Shaping an antibody Fv against a YebF family protein

This site on a YebF family protein from Enterobacterales poses a problem of mixed chemistry. Acidic loop residues lie among lysines, an arginine and a few aromatic and aliphatic side chains, and a binder must compensate for the water it strips from every charged group it covers.

Target sequence: MIKIALTVFIMLMAFNSYASLPASSLACKDEAFKDAKKLLSFYRDNDDRIEIDDSIQPLARIKNPANKNQSFDVLEVWGTIYKGKYRMRLIYSTDSDCLLMGEEILEYANL

Starting Fv: VH: QVQLVQSGAEVKKPGASVKVSCKAFGYTFTYKSIHWVRQAPGQGLEWVGWINTDSGGTNYAQKFQGRVTMTRDTSISTAYMELSRLRSDDTAVYYCARTTNGFWSLGIWGQGTMVTVSS VL: DIQMTQSPSSVSASVGDRVTIACRASESISNYLNWYQQRPGKAPQLLIYAADNLESGVPSRFSGSGSGTDFTLTINSLQPEDFATYYCQQFYRMPWTFGGGTKLEIK

A model of the two together, with the target as the first chain:
């Protein structure tokens, strides 16, 4: 009885420990598009050939490195500056009304 | 679904102007540019120019500089191409087109607008 | 401006044939080349982007190759619906320019 209950408890704890974080909420998608456009506009200099893709990818949530009990939504938006492609990831607090906690932009050159 | 719907056919006399409209559906209009491409009867495709629908910035093929004006009205998701001082060799179908996501290739086309310039 | 030269200007072929269409740029354009199909009375449709990438929904019998100045569109096992005019187009820089077109007639 005690050994069976402990085994089940350990399996449930182990199962929970290995579970990946859920996909991000799309609650901040409108903010993500605006923030991505602003971020890409900063990179474009004088090049007016800027476009934002009209799709958004929710990624897995990430934990706050400063507070392990808090997670963040991560929304991925792509854009272009002519032949240059840019991956932008916008990071929002789940505890605040779309408070931007961080942003990432990476240029992928077309070869 | 994403689509571009153009205004109807036009018949004009030499020296007049024409303004073709292109209404966008199914996406955020200011995130994608609009290109204009024309095709004279029995002829190939010719790029006329491009407009950034957000900024209103334009770039025109040299052949059309001084005669073409591209504008947009973001409140109704509509782009315009106006061609002035028309001559008979401006007779063509005029297409608006939008790029695909992630590439500057024209994946979405309007149905075309026939502009006939005759004396 | 970058001049785009297509050859041949027309070709007649039978259903099931393999057809190749050439496009040459007046200067190197890397892989910044698109291919379009235009059926009679219709707007152009994108087939191939960036030299060799098949657009979504385009049959796999279409393929593109080349880089620099010399490009090829290939249609394997020609079908009746492939009766159309084909255009190459460079997007290396503005102004964008098209090839003169290749009219494919099916016997």
């Amino acid at each position: 009885m005690i050994k069976i209950a402990l085994t089940v408890f350990i399996m449930l704890m182990a199962f929970n420990s290995y579970a990946s974080l859920p996909a991000s909420s799309l609650a901040c998608k409108d903010e993500a598009f605006k923030d991505a456009k602003k971020l890409l506009s900063f990179y474009r200099d004088n090049d007016d050939r800027i476009e934002i893709d009209d799709s958004i990818q929710p990624l897995a949530r990430i934990k706050n490195p400063a507070n392990k009990n808090q997670s963040f939504d991560v929304l991925e938006v792509w854009g272009t500056i002519y032949k240059g492609k840019y991956r932008m990831r916008l990071i929002y607090s789940t505890d605040s009304d779309c408070l931007l906690m961080g942003e990432e932009i990476l240029e992928y050159a077309n070869l | 679904q994403v689509q571009l719907v153009q205004s109807g056919a036009e018949v004009k006399k030499p020296g007049a102007s024409v303004k073709v409209s292109c209404k966008a559906f199914g996406y955020t209009f200011t995130y994608k540019s609009i290109h204009w491409v024309r095709q004279a009867p029995g002829q190939g495709l010719e790029w006329v120019g491009w407009i950034n629908t957000d900024s209103g910035g334009t770039n025109y093929a040299q052949k059309f500089q001084g005669r073409v004006t591209m504008t947009r009205d973001t409140s109704i998701s509509t782009a315009y191409m106006e061609l002035s001082r028309l001559r008979s060799d401006d007779t063509a179908v005029y297409y608006c087109a939008r790029t695909t996501n992630g590439f500057w290739s024209l994946g979405i086309w309007g149905q075309g607008t026939m502009v006939t310039v005759s004396s | 401006d970058i001049q785009m030269t297509q050859s041949p200007s027309s070709v007649s072929a039978s259903v099931g044939d393999r057809v190749t269409i050439a496009c040459r740029a007046s200067e190197s354009i890397s892989n910044y080349l698109n291919w379009y199909q235009q059926r009679p009375g219709k707007a152009p449709q994108l087939l191939i982007y960036a030299a060799d990438n098949l657009e979504s929904g385009v049959p796999s019998r279409f393929s593109g190759s080349g880089s620099g100045t010399d490009f090829t569109l290939t249609i394997n096992s020609l079908q009746p619906e492939d009766f159309a005019t084909y255009y190459c187009q460079q997007f290396y820089r503005m102004p964008w320019t098209f090839g003169g077109g290749t009219k494919l007639e099916i016997k």

All structures and outcomes here come from computational prediction, and none was measured in a lab. Binder residues are marked HC for heavy chain or LC for light chain, and unmarked residues belong to the target. Numbering runs sequentially along each chain. Each step is made on, and compared with, the current lead, which begins as the starting Fv.

What happens with HC G57H + HC W104K? The pair is predicted to be very damaging and is dropped. HC G57 only grazes D48, but HC W104 lies against R49, E51 and Y82 and hydrogen bonds to T80 and the Y82 backbone. The variant cannot be placed reliably on the target. Losing the broad indole ring is a plausible cause, though the histidine may contribute.

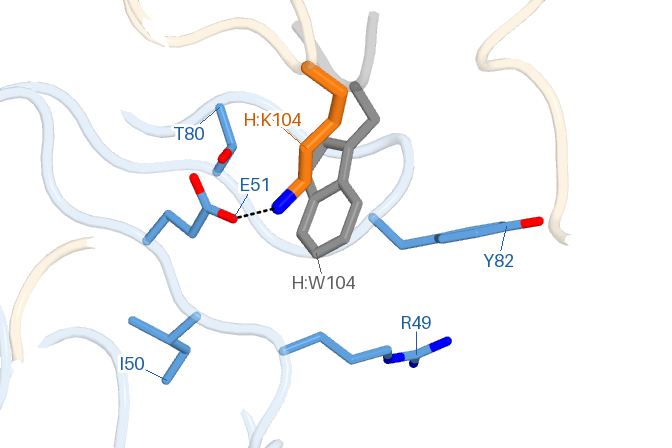
HC W104K near target R49, E51, T80 and Y82, with the old side chain gray, the new one orange and target residues blue. Dashes in these pictures mark polar contacts in a single prediction; the text follows the consensus of the predictions, so the two can differ.

How does HC N101L fare on its own? It is predicted to bind worse, so the asparagine stays. HC N101 rests on D53 and hydrogen bonds to both the backbone and side chain of target D54, whereas leucine makes no lasting contact. The salt bridges from HC K32 to D53 and HC R98 to D54 also go, as does the HC G102 backbone bond to D53. Despite new light chain contacts with L111, removing the amide seems to loosen a whole polar network.

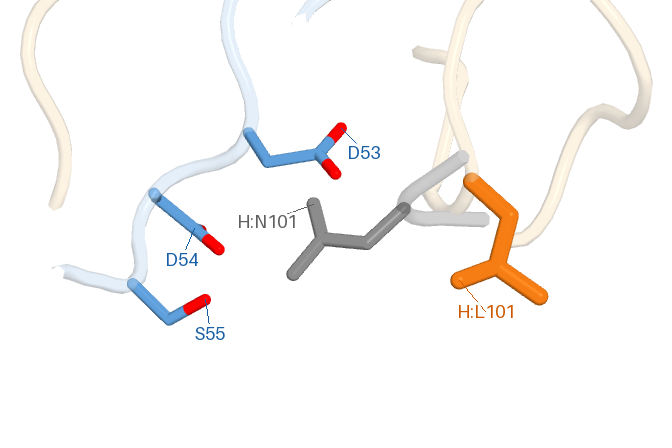
HC N101L beside target D53, D54 and S55.

What about HC T99L + HC G102Y + LC N31G? Predicted binding is much weaker, and the current lead stands. HC T99 hydrogen bonds to E51 and the HC G102 backbone to D53, while LC N31 has no regular partner. Leucine lacks the hydroxyl and tyrosine may crowd the loop, but with no dependable structure for the variant, both explanations are guesses.

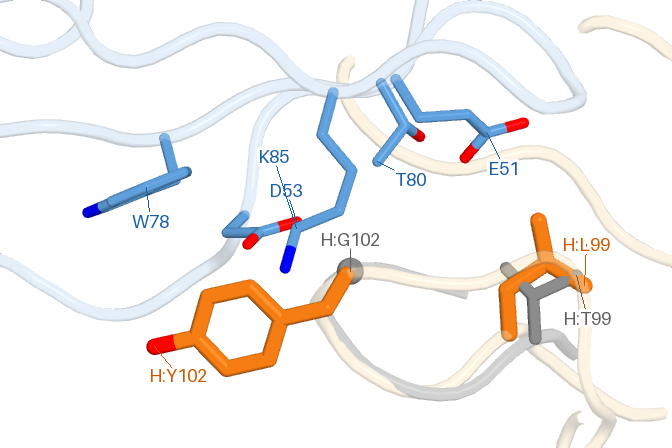
HC G102Y + HC T99L with target E51, D53, W78, T80 and K85.

What does HC S33L do alone? It is expected to enhance affinity, and this design becomes the current lead. Serine bonds to E51 through both backbone and side chain. Leucine keeps the backbone bond and settles against R49 and E51, while HC W104 gains contact with I81. Charged side chains have nonpolar stems, and covering these probably outweighs the losses, which include hydrogen bonds from HC N52 to D48 and LC W96 to Y82.

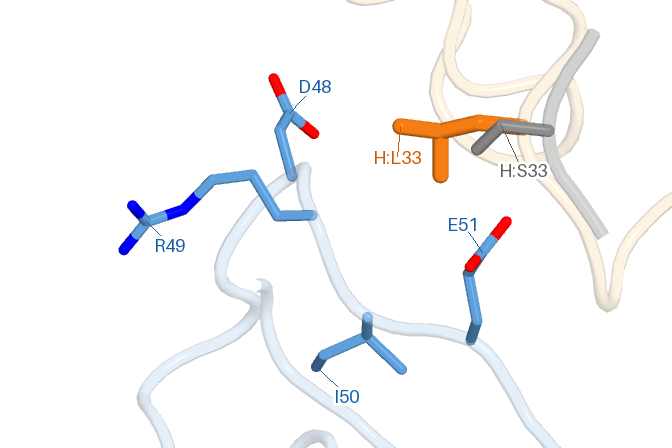
HC S33L next to target D48, R49, I50 and E51.

Where does HC G102T + LC Y32S + LC Y92I take the design? It is predicted to diminish binding sharply and is set aside. HC T102 gives up the backbone bond to D53 and merely brushes K85. LC S32 trades ring contacts with K83 and L111 for a hydrogen bond to K83, and LC I92 keeps a backbone bond to Y82 but loses the one to K83. Both the acidic loop and the loop bearing Y82 are affected, so no single swap can be blamed.

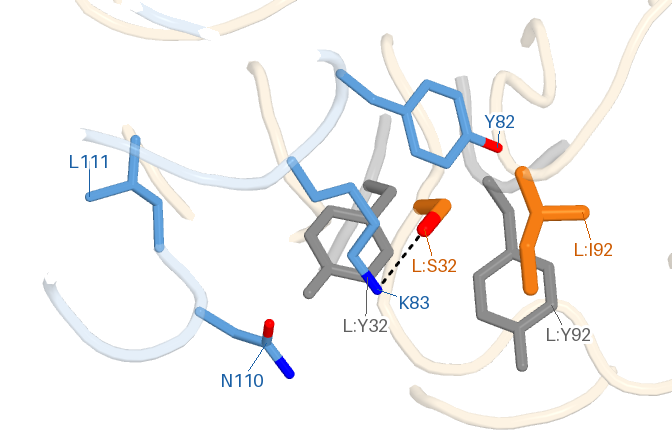
LC Y32S + LC Y92I near target Y82, K83, N110 and L111.

What follows from HC L33I + HC R98I? The variant is predicted to bind far worse and is not kept. In the current lead, HC L33 covers R49 and E51, and HC R98 forms a salt bridge with target D54. The new contacts are uncertain, but isoleucine cannot replace that charge, and its branch near the backbone may fit poorly at HC position 33.

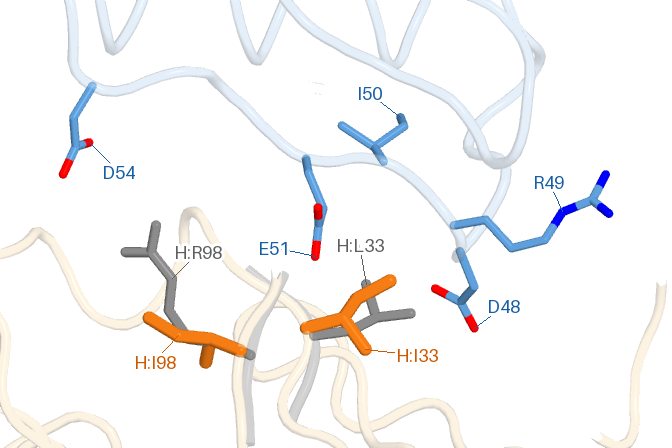
HC L33I + HC R98I with target R49, E51 and D54.

And HC R98L + LC Y92V? These swaps are expected to reduce affinity greatly, leaving the current lead in place. HC L98 loses the salt bridge to target D54, and LC V92 loses the backbone bond to K83. HC K32 and HC N101 also let go of D53. As with HC N101L, the contacts along the acidic loop appear to depend on one another, although the light chain swap may share responsibility.

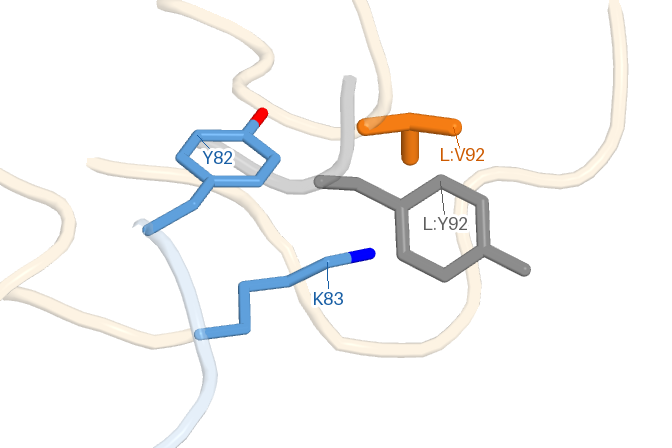
LC Y92V beside target Y82 and K83.

How does the interface respond to HC G102D + LC F91M? The step is predicted to be highly damaging and is discarded. The backbone bonds from HC G102 to D53 and LC F91 to Y82 give way to glancing contacts with K85 and Y82, respectively. An aspartate near D53 could be repelled, but tyrosine and threonine here also accompanied large predicted losses. A need for glycine's small size would fit all three, though none was tried alone.

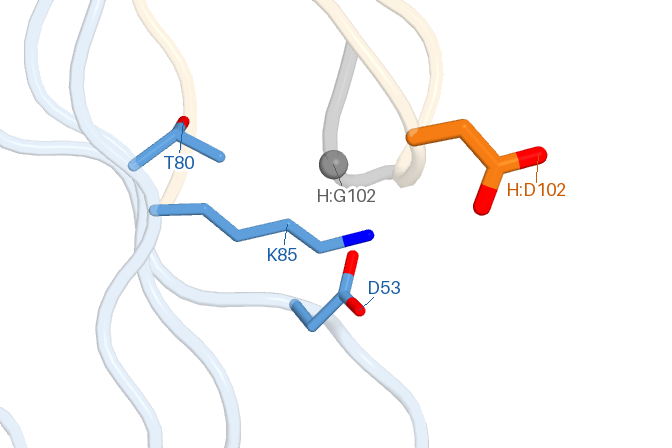
HC G102D near target D53, T80 and K85.

What comes of HC T99R + LC W96I? The pair is predicted to boost binding, and both swaps enter the current lead. Where threonine offered a hydrogen bond to E51, HC R99 forms a salt bridge with it, hydrogen bonds to T80 and lies along both. LC I96 loses the tryptophan's contact with Y82, which LC M94 now touches. The long, positive arginine is the likelier source of the gain, but the swaps are not separated.

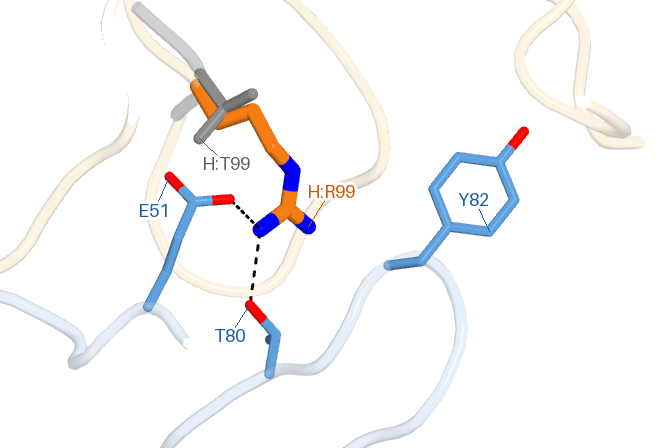
HC T99R with target E51, T80 and Y82.

What is the effect of HC Y31M + LC M94F? The pair is predicted to be tolerated, with binding about unchanged, and the current lead is retained. Like tyrosine, HC M31 sits against F33, K37 and I52 and bonds backbone to backbone with I52. LC F94 touches Y82 as methionine did. Both positions seem able to use either a ring or a flexible nonpolar chain.

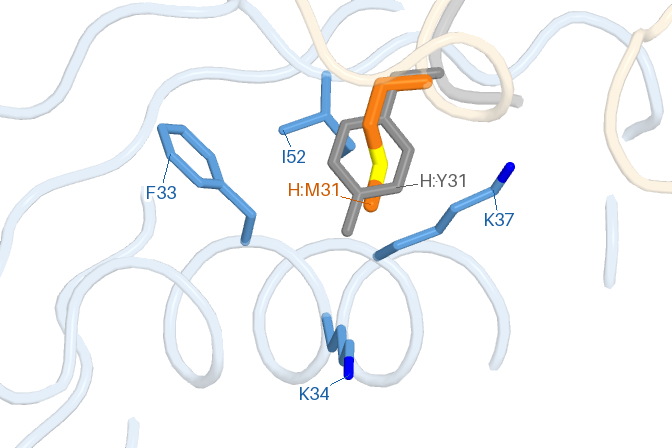
HC Y31M beside target F33, K34, K37 and I52.

How does HC Y31I compare? Predicted binding is weaker, so tyrosine remains. Isoleucine preserves the contacts with F33 and I52, including the backbone bond, but leaves K37 and touches target D54 instead. Tyrosine and methionine both reach K37, which suggests that this position needs length as well as nonpolar surface.

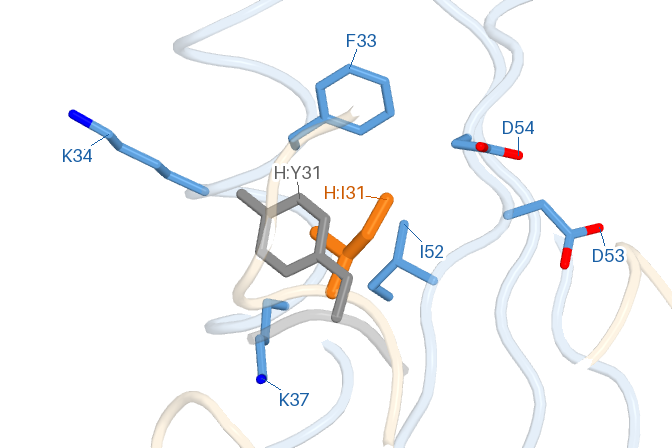
HC Y31I among target F33, K37, I52 and D54.

What happens when HC N101R + HC W104Y + LC F91L arrive together? They are expected to reduce affinity and are not carried forward. HC R101 stays on D53 and bonds to target S55 but loses the bond to the D54 backbone. HC Y104 shifts from Y82 to K83, while LC L91 keeps its backbone bond to Y82 and also leans on that residue. The new contacts apparently do not repay the old, though they do not reveal which swap is costly.

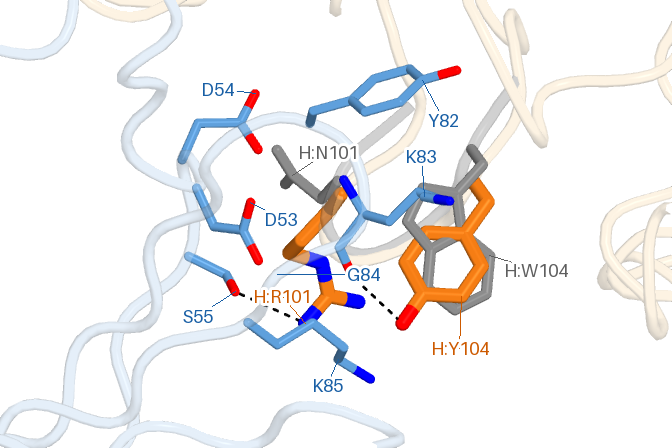
HC W104Y + HC N101R near target D53, D54, S55, Y82 and K83.

What does HC G57R + HC R98W bring? Predicted binding falls steeply, and the current lead is unchanged. HC G57 sits at the edge of D48, where an arginine might seem welcome, but tryptophan at HC position 98 removes the charge that pairs with target D54. No trustworthy complex emerges, so the new arginine cannot be judged. Every replacement of HC R98 has accompanied a large predicted loss, always alongside another swap.

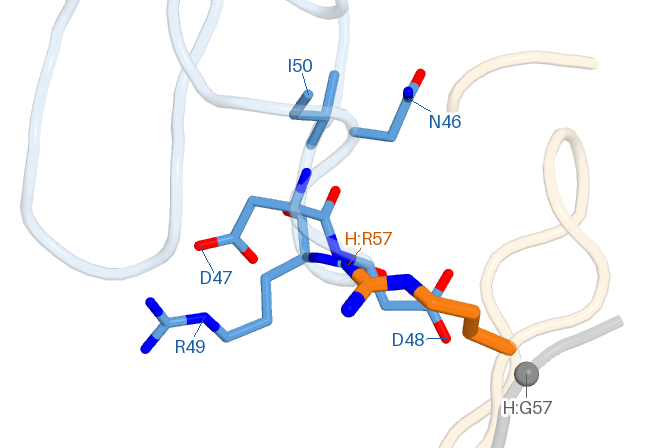
HC G57R, laid onto the earlier design's pose, near target D47, D48 and R49.

How about HC Y31F + HC N52D? This pair is predicted to bind much worse and is dropped. HC Y31 covers F33, K37 and I52, while HC N52 touches D48 and hydrogen bonds to its backbone. The variant's placement is unresolved. Phenylalanine removes only a hydroxyl, whereas aspartate removes a hydrogen bond donor and sets a negative charge beside D48, making it the stronger suspect.

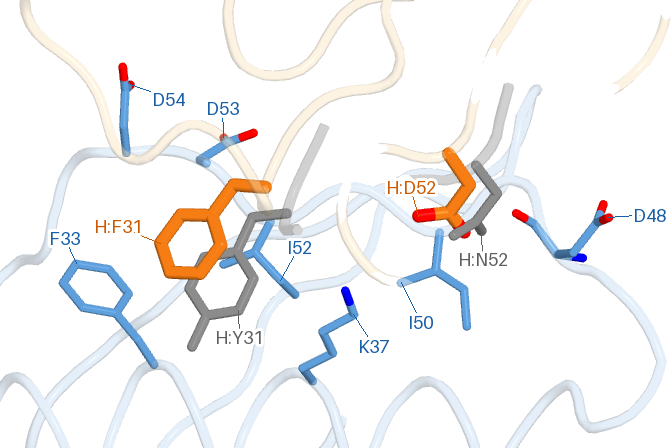
HC Y31F + HC N52D with target F33, K37, D48 and I52.

What results from HC D54Y + HC G57Y + HC W104F? The combination is predicted to be severely damaging and is left behind. HC Y54 rests against K37 in place of the aspartate's salt bridge, HC Y57 makes fuller contact with D48, and HC F104 still meets Y82. Aromatic contact may be a poor substitute for the charge pair, though added bulk at HC position 57 or the smaller ring at HC position 104 could also matter.

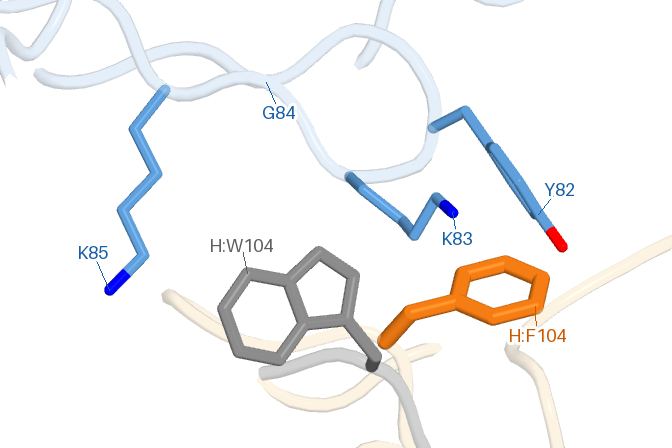
HC W104F beside target Y82, K83, G84 and K85.

How does HC T53P + LC N31S + LC Y92D turn out? It is predicted to be advantageous, and all three swaps join the current lead. LC D92 keeps the backbone bond to K83 and adds a salt bridge to it, whereas the variants with isoleucine or valine here lost that bond. Neither HC position 53 nor LC position 31 consistently touches the target, before or after. The new charge pair is the visible explanation, but an indirect effect, such as proline stiffening its loop, remains possible.

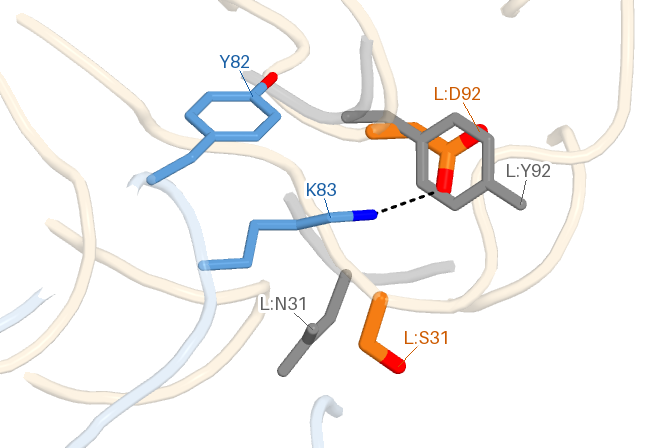
LC Y92D + LC N31S with target Y82 and K83.

What if HC L33S + HC R99T restores two starting residues? The step is expected to reduce affinity substantially, so leucine and arginine stay. HC S33 keeps only the backbone bond to E51, and HC T99 offers E51 a hydrogen bond without the salt bridge or the T80 contacts. HC N101 and HC G102 lose bonds to the acidic loop, while HC F103 gains contacts with Y82 and K83. This suggests that enclosing E51 also helps hold the neighbouring contacts in place.

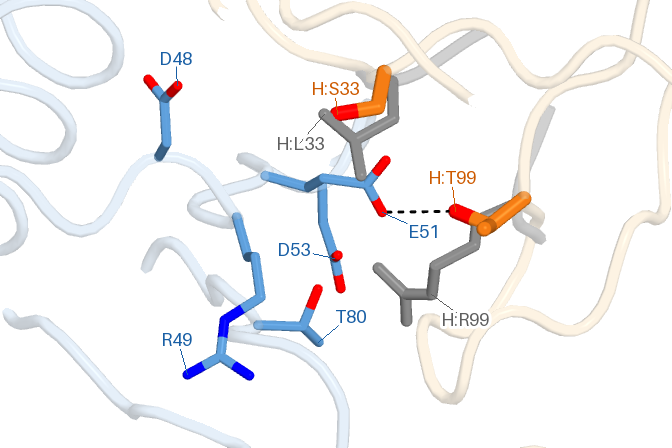
HC R99T + HC L33S near target R49, E51, D53 and T80.

What does HC Y31V + HC K32Y + HC N101R do? It is predicted to diminish binding greatly and is not adopted. In the current lead, HC Y31 spans F33, K37 and I52, HC K32 touches E51 and pairs with D53, and HC N101 bonds to the backbone of target D54. The variant has no reliable bound arrangement. The shorter valine, the lost lysine charge and the missing amide could each contribute.

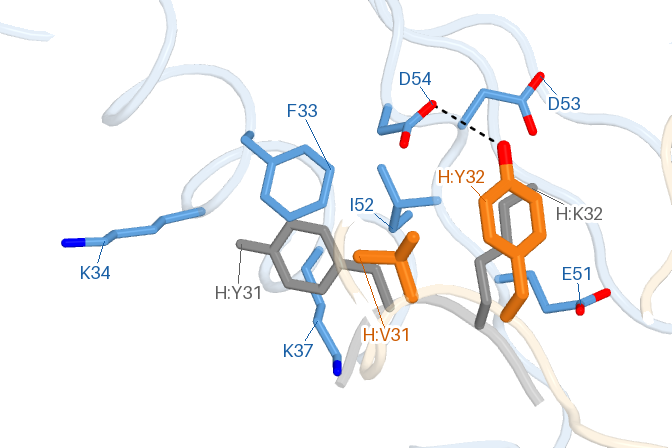
HC Y31V + HC K32Y with target F33, K37, E51, I52 and D53.

The best design overall carries HC S33L + HC T53P + HC T99R + LC N31S + LC Y92D + LC W96I. It is predicted to bind far better than the starting Fv, and its interface is modelled with confidence.

Final Fv: VH: QVQLVQSGAEVKKPGASVKVSCKAFGYTFTYKLIHWVRQAPGQGLEWVGWINPDSGGTNYAQKFQGRVTMTRDTSISTAYMELSRLRSDDTAVYYCARRTNGFWSLGIWGQGTMVTVSS VL: DIQMTQSPSSVSASVGDRVTIACRASESISSYLNWYQQRPGKAPQLLIYAADNLESGVPSRFSGSGSGTDFTLTINSLQPEDFATYYCQQFDRMPITFGGGTKLEIK

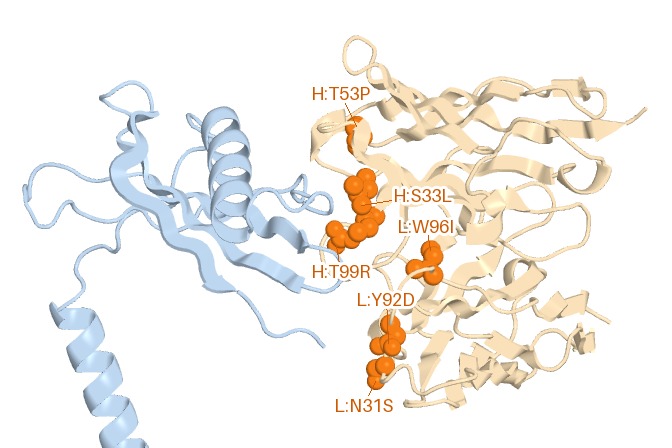
The whole final complex, with the target pale blue, the binder pale orange and the side chains that differ from the start as orange spheres.

The predictions favor a binder that meets the target's acidic loop with positive and polar side chains. HC R99 pairs with E51, HC K32 with D53 and HC R98 with target D54, while a leucine at HC position 33 covers E51. The amide of HC N101 and the backbone of HC G102 add hydrogen bonds, and the neutral, polar HC N52 and HC S55 serve D48.

The target's lysines appear to want acids, with HC D54 facing K37 and LC D92 facing K83. The patch formed by F33, K37 and I52 suits a long side chain at HC position 31, either tyrosine or methionine. Around Y82 and K83, the favored design uses the bulk of HC W104, LC Y32 and LC M94, together with backbone bonds from LC positions 91 to 93.

The clearest swaps to avoid, each predicted to weaken binding on its own, are HC N101L and HC Y31I. With less certainty, because the swaps came in groups, the predictions also argue against replacing HC R98 or HC W104, enlarging HC G57 or HC G102, putting an acid beside D48, and trading a salt bridge for nonpolar bulk.